The target is an archaeal protein containing an Mrr domain of the type IV restriction endonucleases, and the sequence studied may be only one domain of it. The binding site is a largely hydrophobic surface of strands and helix, bordered by charged residues and the C-terminal tail. The binder is a nanobody of 120 residues.

Target sequence: MVKLRNMKRDPALMAENVLKGVELEDRIASVARENGFIVKVRWWNVDVVLIRGDTGFVVECKNYELSKGEQRKAIRQLRKNFERMLPMLCEKFNVKQKNVVPVLVANGFSYNSKYVLQFKPEEFINFLKSLGEKVF

Starting nanobody: QVQLQESGGGSVQAGGSLRLSCVASGSIDSIISLDWYRQAPGKQRELVAGILPNGVEFYGDFVKGRFTISRDNAKNTVYLQMDSLKPEDTAVYYCAARSRGPSGGIVFYWGHGTQVTVSS

Predicted structure:
């Protein structure tokens, strides 16, 4: 199936995509704060950083479906930013390095990565809610 | 569908230790975390610990360092090491899979539970 959104070279679609990206970051931040996370948004070249206890998430958001090339590039950049940021996160927030997770949020993926956790936007939102301190 | 099978429950004296195991099978690619919950008679099920695919652990407030979760990804197995057990830890312990569901939902799959009994 051909993806009808070819946003690479269409300025109107790129502008809309940027607005959707900011909206997604802010939605994630709002839900995370409601569920006890310390939140940093658009901080040190990372879209969202979430900290709760000694656990952290470093989140890159793409509010569109990723081609294989786009996904590979996004993962490579997320890993680079994650590795550079990790010592500072551990020092600033007193989290353990092993408890910080790189996360890619996007509307669709071409493959499963073993290097980062991958979620669609609503999956990640609901995952954060599910990590709230609730009994069943 | 995810199937979960717990093992390792039993009776111990206060101060003792037990190690629980849980093997996951089925649609394991959908699993976001493998968790342990517990339920004492007349109480709700409460989170004990969970572990993400990359090894990140999270714990319920009451644990206070006495329990440790770990996993063996090759065996799709999660463990709960329980040390310094107290009578109030007596409960049925359930393995759970927190998994991706339809429409971005989160679905929990549950094992049958394993009894842990801690005597004074």
């Amino acid at each position: 199936m051909v993806k009808l959104r070819n946003m690479k070279r269409d300025p109107a679609l790129m502008a809309e995509n940027v607005l959707k990206g900011v909206e997604l970051e802010d939605r994630i931040a709002s839900v995370a704060r409601e569920n006890g996370f310390i939140v940093k948004v658009r901080w040190w070249n990372v879209d969202v950083v979430l900290i709760r206890g000694d656990t952290g998430f470093v989140v890159e958001c793409k509010n569109y479906e990723l081609s294989k090339g786009e996904q590979r590039k996004a993962i490579r950049q997320l890993r680079k930013n994650f590795e550079r940021m990790l010592p500072m996160l551990c020092e600033k927030f007193n989290v353990k390095q092993k408890n910080v997770v790189p996360v890619l949020v996007a509307n669709g993926f071409s493959y499963n990565s073993k290097y980062v956790l991958q979620f669609k936007p609503e999956e990640f939102i609901n995952f954060l809610k599910s990590l709230g301190e609730k009994v069943f | 569908q995810v199937q979960l099978q717990e093992s390792g429950g039993g009776s111990v004296q206060a101060g003792g230790s037990l190690r629980l195991s849980c093997v996951a099978s089925g649609s394991i690619d959908s699993i976001i975390s493998l968790d342990w919950y517990r339920q004492a008679p007349g109480k709700q099920r409460e989170l004990v610990a969970g572990i993400l695919p990359n090894g990140v652990e999270f714990y319920g407030d009451f644990v206070k360092g006495r329990f440790t979760i770990s996993r063996d990804n090759a065996k799709n197995t999660v463990y709960l090491q329980m040390d310094s057990l107290k009578p109030e830890d007596t409960a049925v312990y359930y393995c759970a899979a927190r998994s991706r569901g339809p429409s971005g939902g989160i679905v929990f799959y549950w094992g049958h539970g394993t009894q842990v009994t801690v005597s004074s």

All structures and binding effects are computational predictions, and none is measured by experiment. Numbering is sequential along each chain and follows no antibody scheme. Each mutant is built on, and compared with, the best design so far, called the working design. Mutated residues always belong to the binder, and the residues they touch to the target.

The first mutant has isoleucine in place of Asn54 and threonine in place of Glu57, both in CDR2. Asn54 lies against target Val101, and Glu57 has a backbone hydrogen bond with Thr55. After these mutations, the binder is predicted to bind more loosely. Ile54 meets Leu117 instead, while Thr57 only grazes Asn99. Loss of the Thr55 bond may contribute, and the starting design is kept.

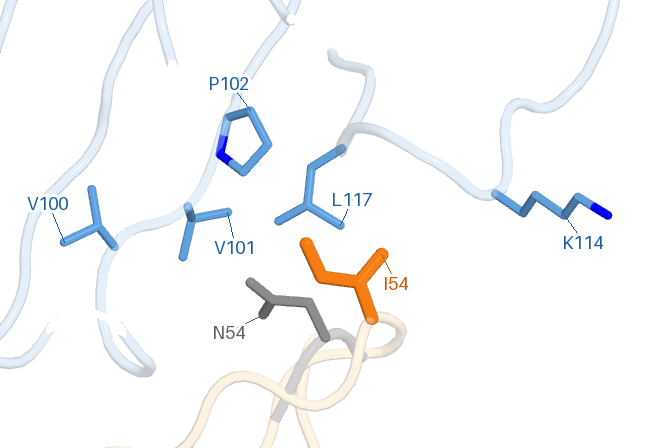
Isoleucine in place of Asn54 (old side chain gray, new orange), with target Val100, Val101, Pro102, Lys114 and Leu117 in blue. In every panel, a dashed line is a polar contact in that particular model; the text goes by what most predictions agree on, which may be fewer bonds.

The next has threonine in place of Asn54 and lysine in place of Arg100. Asn54 touches target Val101, while Arg100, in CDR3, forms a salt bridge with Glu123 and hydrogen-bonds to the Gln118 backbone. There is reason to expect much weaker binding. Thr54 turns to Leu117, Lys100 keeps both polar links and adds Phe119, and binder Arg45 no longer rests against target Phe136. These modest changes do not explain so large a loss.

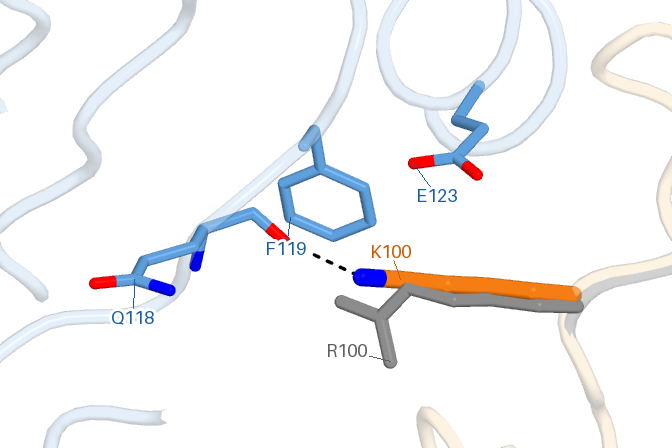
Lysine in place of Arg100, with target Gln118, Phe119 and Glu123.

Tyrosine then goes in place of both Ile32 in CDR1, which sits against target Phe119 and Phe127, and Ser103 in CDR3, which only brushes Glu122. The change sharply decreases predicted affinity. No reliable bound arrangement emerges, possibly because a bulky tyrosine crowds the two target rings, although either mutation could be responsible.

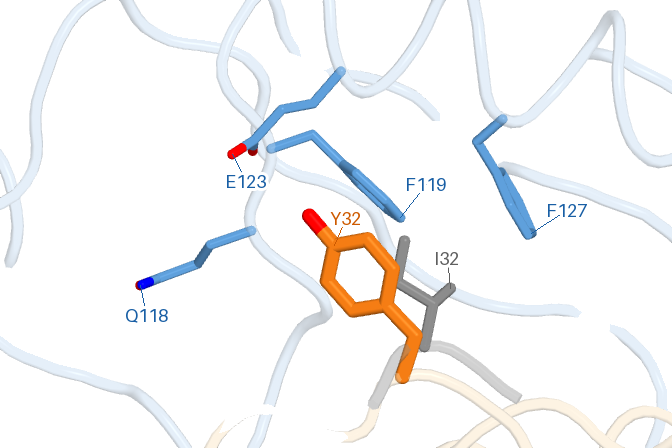
Tyrosine in place of Ile32, overlaid on the earlier pose, with target Gln118, Phe119, Glu123 and Phe127.

Another mutant has aspartate in place of both Gly55 in CDR2, which has no steady partner, and Gly104 in CDR3, which has a backbone hydrogen bond with target Asn126. For this binder, the pair is predicted to help binding. Asp104 keeps that bond, lies against Glu122 and Glu123, and forms a salt bridge with Lys120, while binder Arg100 gains contact with target Phe119. Asp55 finds no steady partner, so the new charge pair is the likelier cause, though it is not isolated. Both aspartates enter the working design.

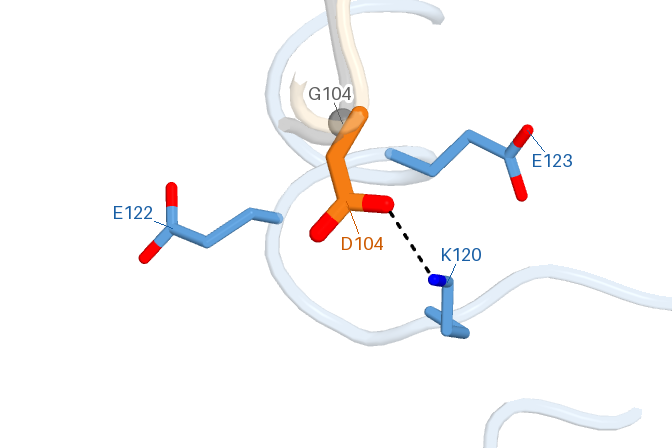
Aspartate in place of Gly104, with target Lys120, Glu122 and Glu123.

In CDR2, valine in place of Leu52 is paired with leucine in place of Val56. Leu52 rests on target Phe57 and Phe127, and Val56 on Asn99 and Val101. When these mutations are introduced, the modelled complex is far weaker, and the binder cannot be placed with confidence. Both positions stay hydrophobic, which suggests a problem of shape: valine may fall short, or leucine may crowd its neighbours.

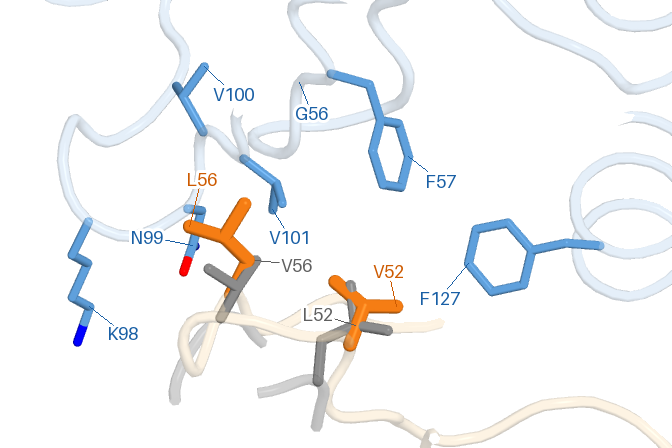
Valine in place of Leu52 and leucine in place of Val56, overlaid on the earlier pose, with target Gly56, Phe57, Lys98 to Val101, and Phe127.

In CDR3, glycine in place of Arg98 comes with asparagine in place of Asp104. Arg98 lies along target Phe127, Ser130 and Leu131 and hydrogen-bonds to Ser130, while Asp104 pairs with Lys120. Carrying these mutations, the computed complex appears much less stable than the working design, and its geometry is uncertain. Removing a long side chain from against the target helix and neutralizing a salt bridge could both contribute.

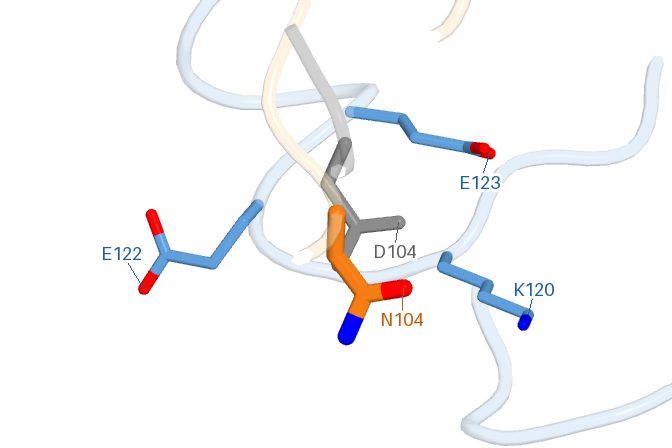
Asparagine in place of Asp104, with target Lys120, Glu122 and Glu123.

Next come tyrosine in place of Glu57 and proline in place of Phe58. Glu57 now has backbone hydrogen bonds with target Thr55 and Asn99 and a salt bridge with Lys98, and Phe58 touches Thr55 and Leu131. After these CDR2 mutations, the binder is expected to bind far more loosely. It has no well-defined position on the target. Proline lacks both an aromatic ring and a backbone NH, and may distort this hydrogen-bonded stretch.

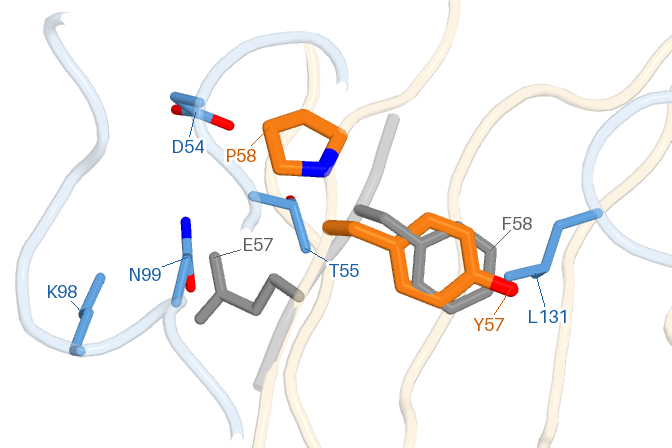
Tyrosine in place of Glu57 and proline in place of Phe58, overlaid on the earlier pose, with target Asp54, Thr55, Lys98, Asn99 and Leu131.

The same loop receives phenylalanine in place of Asn54 and serine in place of Glu57. Asn54 has no steady contact in the working design, whereas Glu57 engages target Thr55, Lys98 and Asn99. There is reason to expect stronger binding. Phe54 spreads across Val101, Lys114, Tyr115, Val116 and Leu117, Ser57 keeps only the Thr55 bond, and binder Arg45 again rests on target Phe136. Covering a broad patch with an aromatic ring plausibly outweighs the lost polar links. Both mutations join the working design.

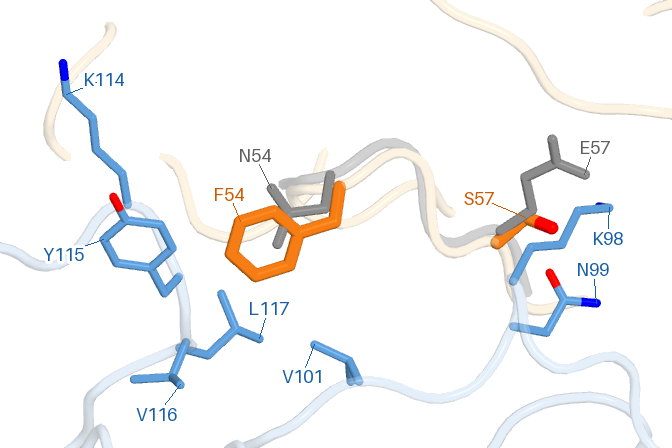
Phenylalanine in place of Asn54 and serine in place of Glu57, with target Lys98, Asn99, Val101 and Lys114 to Leu117.

Glutamate then returns in place of Ser57, with alanine in place of Gly105 in CDR3. Ser57 bonds to target Thr55, and Gly105 scarcely reaches Asn126. The change does not appreciably alter predicted affinity, and the working design stands. Glu57 recovers its links to Lys98 and Asn99, while Ala105 stays peripheral. The Lys98 salt bridge thus seems to add little, which points to Phe54 as the source of the preceding gain.

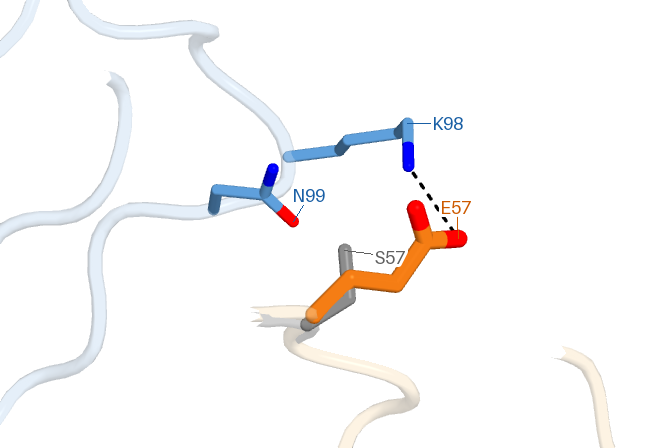
Glutamate in place of Ser57, with target Lys98 and Asn99.

A CDR3 mutant has lysine in place of Arg98 and methionine in place of Ile106. Both original residues touch target Phe127 and Ser130, with Arg98 also reaching Leu131 and Ile106 reaching Asn126. The pair is predicted to hinder binding. Binder Lys98 still bonds to target Ser130, though no longer to its backbone, and loses Phe127 and Leu131. Met106 loses Ser130, and binder Asp104 leaves target Glu122 and Glu123 to lie against Lys120. Poorer coverage of the helix is a likely cause.

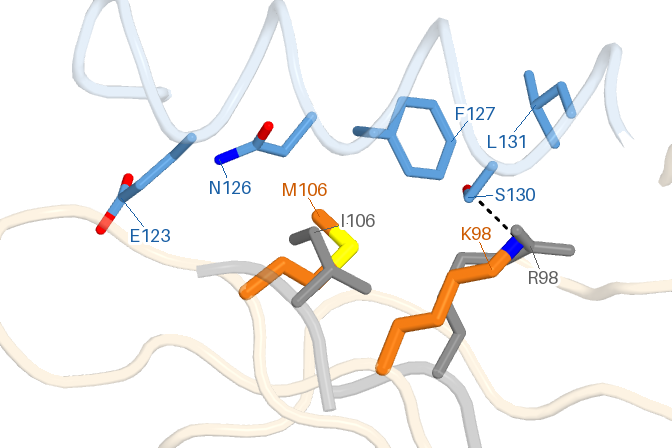
Lysine in place of Arg98 and methionine in place of Ile106, with target Glu123, Asn126, Phe127, Ser130 and Leu131.

Valine next goes in place of both Ile32, which meets target Phe119 and Phe127, and Phe54, which covers Val101 and Lys114 to Leu117. With these mutations, the modelled complex is weaker. Val32 keeps both partners, but Val54 reaches only Leu117. Binder Leu52 also shifts off target Phe57, and binder Ser57 loses its Thr55 bond. Valine is probably too small to cover the patch beneath Phe54.

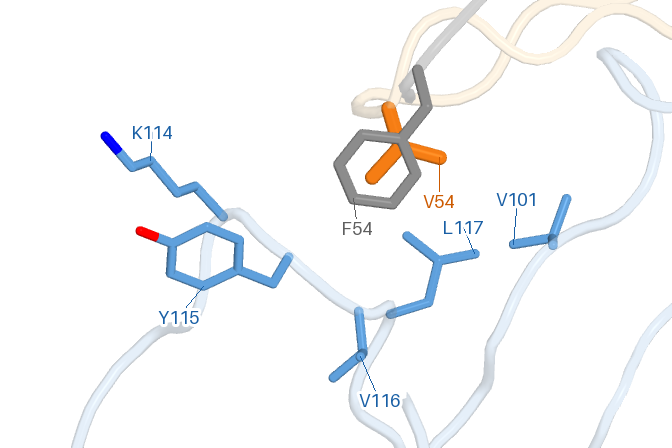
Valine in place of Phe54, with target Val101 and Lys114 to Leu117.

Proline in place of Phe58 is now combined with tyrosine in place of Ile106. Phe58 contacts target Thr55 and Leu131, and Ile106 contacts Asn126, Phe127 and Ser130. The computed complex appears far less stable than the working design and has no dependable geometry. Proline is suspect because both mutants containing it fare badly, but tyrosine may also be too large beside the helix.

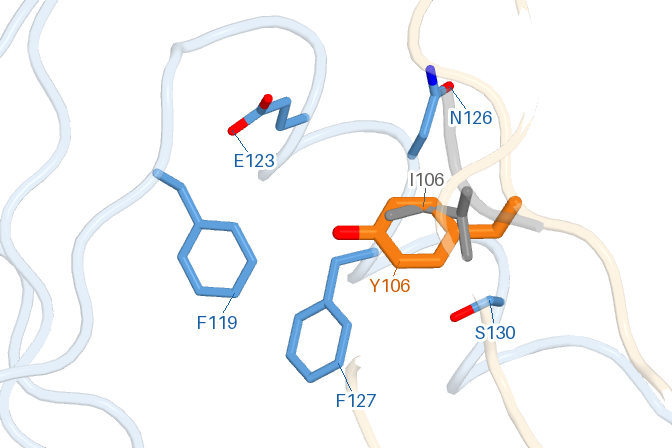
Tyrosine in place of Ile106, with target Phe119, Glu123, Asn126, Phe127 and Ser130.

Another mutant has tryptophan in place of Ile32, the partner of target Phe119 and Phe127, and glutamate in place of Phe54, which covers the patch around Val101 and Leu117. The binder is expected to bind much more loosely, and no credible binding mode is found. Tryptophan may overfill its space, while glutamate would bring a charge onto a mostly nonpolar surface.

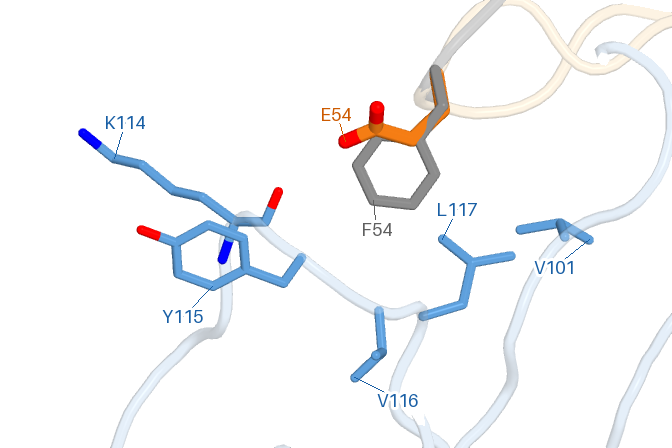
Glutamate in place of Phe54, overlaid on the earlier pose, with target Val101 and Lys114 to Leu117.

Leucine in place of Ile32 is paired with asparagine in place of Arg98. Both original residues touch target Phe127, with Ile32 also on Phe119 and Arg98 on Ser130 and Leu131. The pair is predicted to be roughly binding-neutral and is not carried forward. Leu32 keeps both rings, while Asn98 only skims Ser130 and Lys134. The binder shifts, so that its Asp35 forms a salt bridge and its Tyr37 a hydrogen bond with target Lys134, and its Leu47 meets Phe136. These contacts with the tail may offset the loss of the arginine.

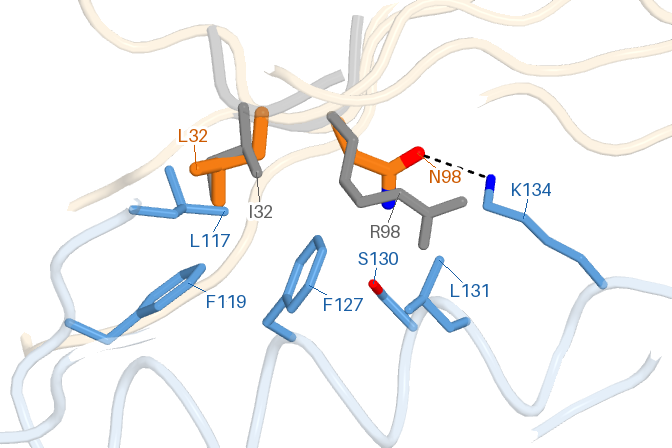
Leucine in place of Ile32 and asparagine in place of Arg98, with target Leu117, Phe119, Phe127, Ser130, Leu131 and Lys134.

Tyrosine in place of Arg98 comes with methionine in place of Arg100. The first arginine engages target Phe127, Ser130 and Leu131, and the second Gln118, Phe119 and Glu123. The change greatly decreases predicted affinity and leaves the binder's placement unresolved. Methionine cannot form the Glu123 salt bridge, and a rigid tyrosine probably cannot reproduce the bonds to Ser130.

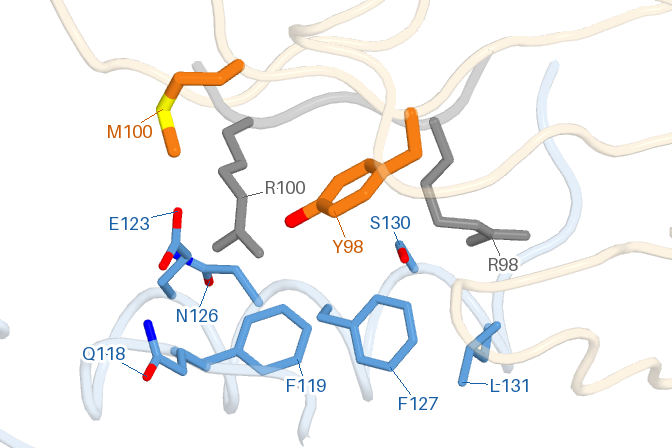
Tyrosine in place of Arg98 and methionine in place of Arg100, overlaid on the earlier pose, with target Gln118, Phe119, Glu123, Asn126, Phe127, Ser130 and Leu131.

Alanine in place of Val56, which touches target Asn99 and Val101, accompanies histidine in place of Arg98, which lies along the helix around Ser130. For this binder, the pair is predicted to hinder binding severely. Ala56 loses Val101. His98 keeps Phe127 and a hydrogen bond to Ser130, but loses the bond to its backbone, and neither His98 nor binder Phe58 reaches target Leu131. The shorter side chains probably loosen two regions at once.

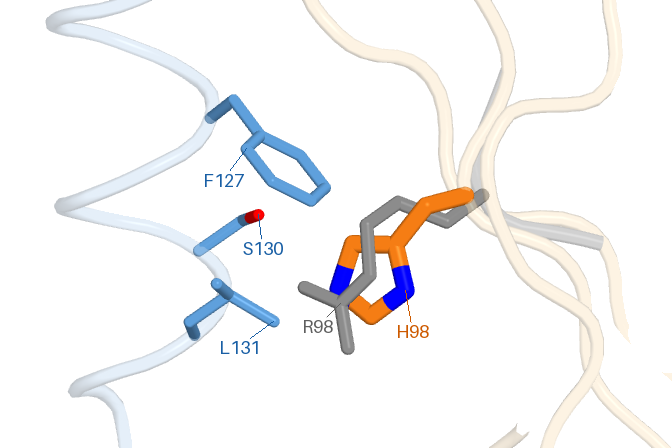
Histidine in place of Arg98, with target Phe127, Ser130 and Leu131.

A CDR2 mutant has lysine in place of Leu52, which rests on target Phe57 and Phe127, and glutamate in place of Phe54, which covers Val101 and Lys114 to Leu117. When these are introduced, the modelled complex is far weaker, with no trustworthy arrangement. The likely reason is the cost of stripping water from charged groups to set them against hydrophobic residues.

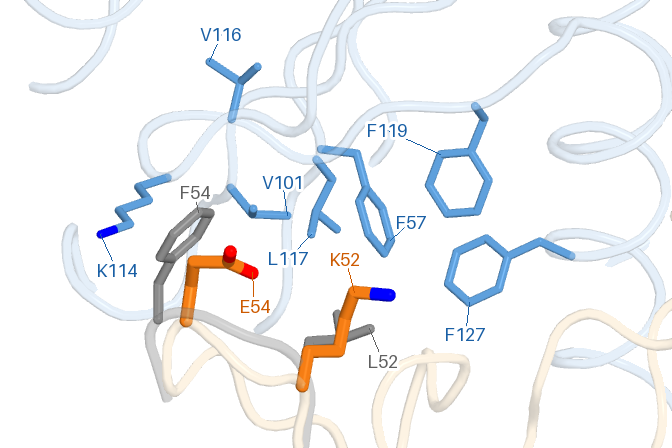
Lysine in place of Leu52 and glutamate in place of Phe54, overlaid on the earlier pose, with target Phe57, Val101, Lys114, Val116, Leu117, Phe119 and Phe127.

The best design overall has phenylalanine in place of Asn54, aspartate in place of Gly55 and Gly104, and serine in place of Glu57. It is predicted to bind far better than the starting nanobody, and its interface is modelled with confidence.

Final nanobody: QVQLQESGGGSVQAGGSLRLSCVASGSIDSIISLDWYRQAPGKQRELVAGILPFDVSFYGDFVKGRFTISRDNAKNTVYLQMDSLKPEDTAVYYCAARSRGPSDGIVFYWGHGTQVTVSS

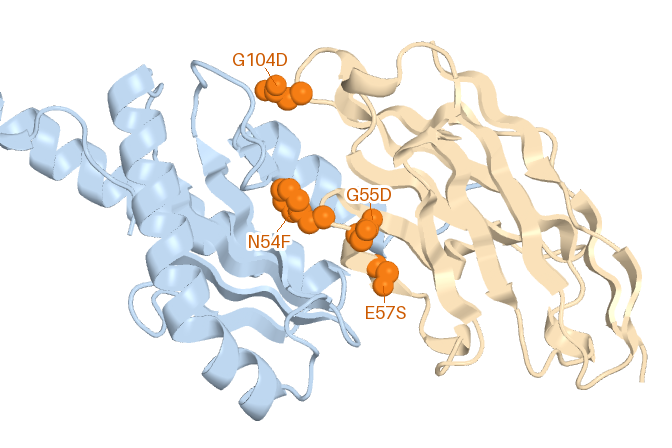
The whole final complex, with the target pale blue, the binder pale orange and side chains that differ from the start as orange spheres.

The predictions favor a binder that covers the target's hydrophobic centre with closely fitted side chains. This means a medium aliphatic residue at binder position 32 against target Phe119 and Phe127, leucine at 52 against Phe57 and Phe127, and an aromatic ring at 54 across Val101 and Lys114 to Leu117. Binder Val56, Phe58 and Ile106 extend this surface. Along the helix, they favor arginine at 98 for target Ser130, arginine at 100 for Gln118 and Glu123, and aspartate at 104 for Lys120. Position 57 accepts serine or glutamate, both of which can keep the backbone bond with target Thr55.

Because the mutations come in pairs, what to avoid is an inference. The predictions disfavor large aromatics at binder positions 32 and 106, charges at 52 and 54, small side chains at 54, proline at 58 and replacement of either arginine. Loss of Arg98 is tolerated only in the mutant whose shifted pose gains other contacts with the target's tail.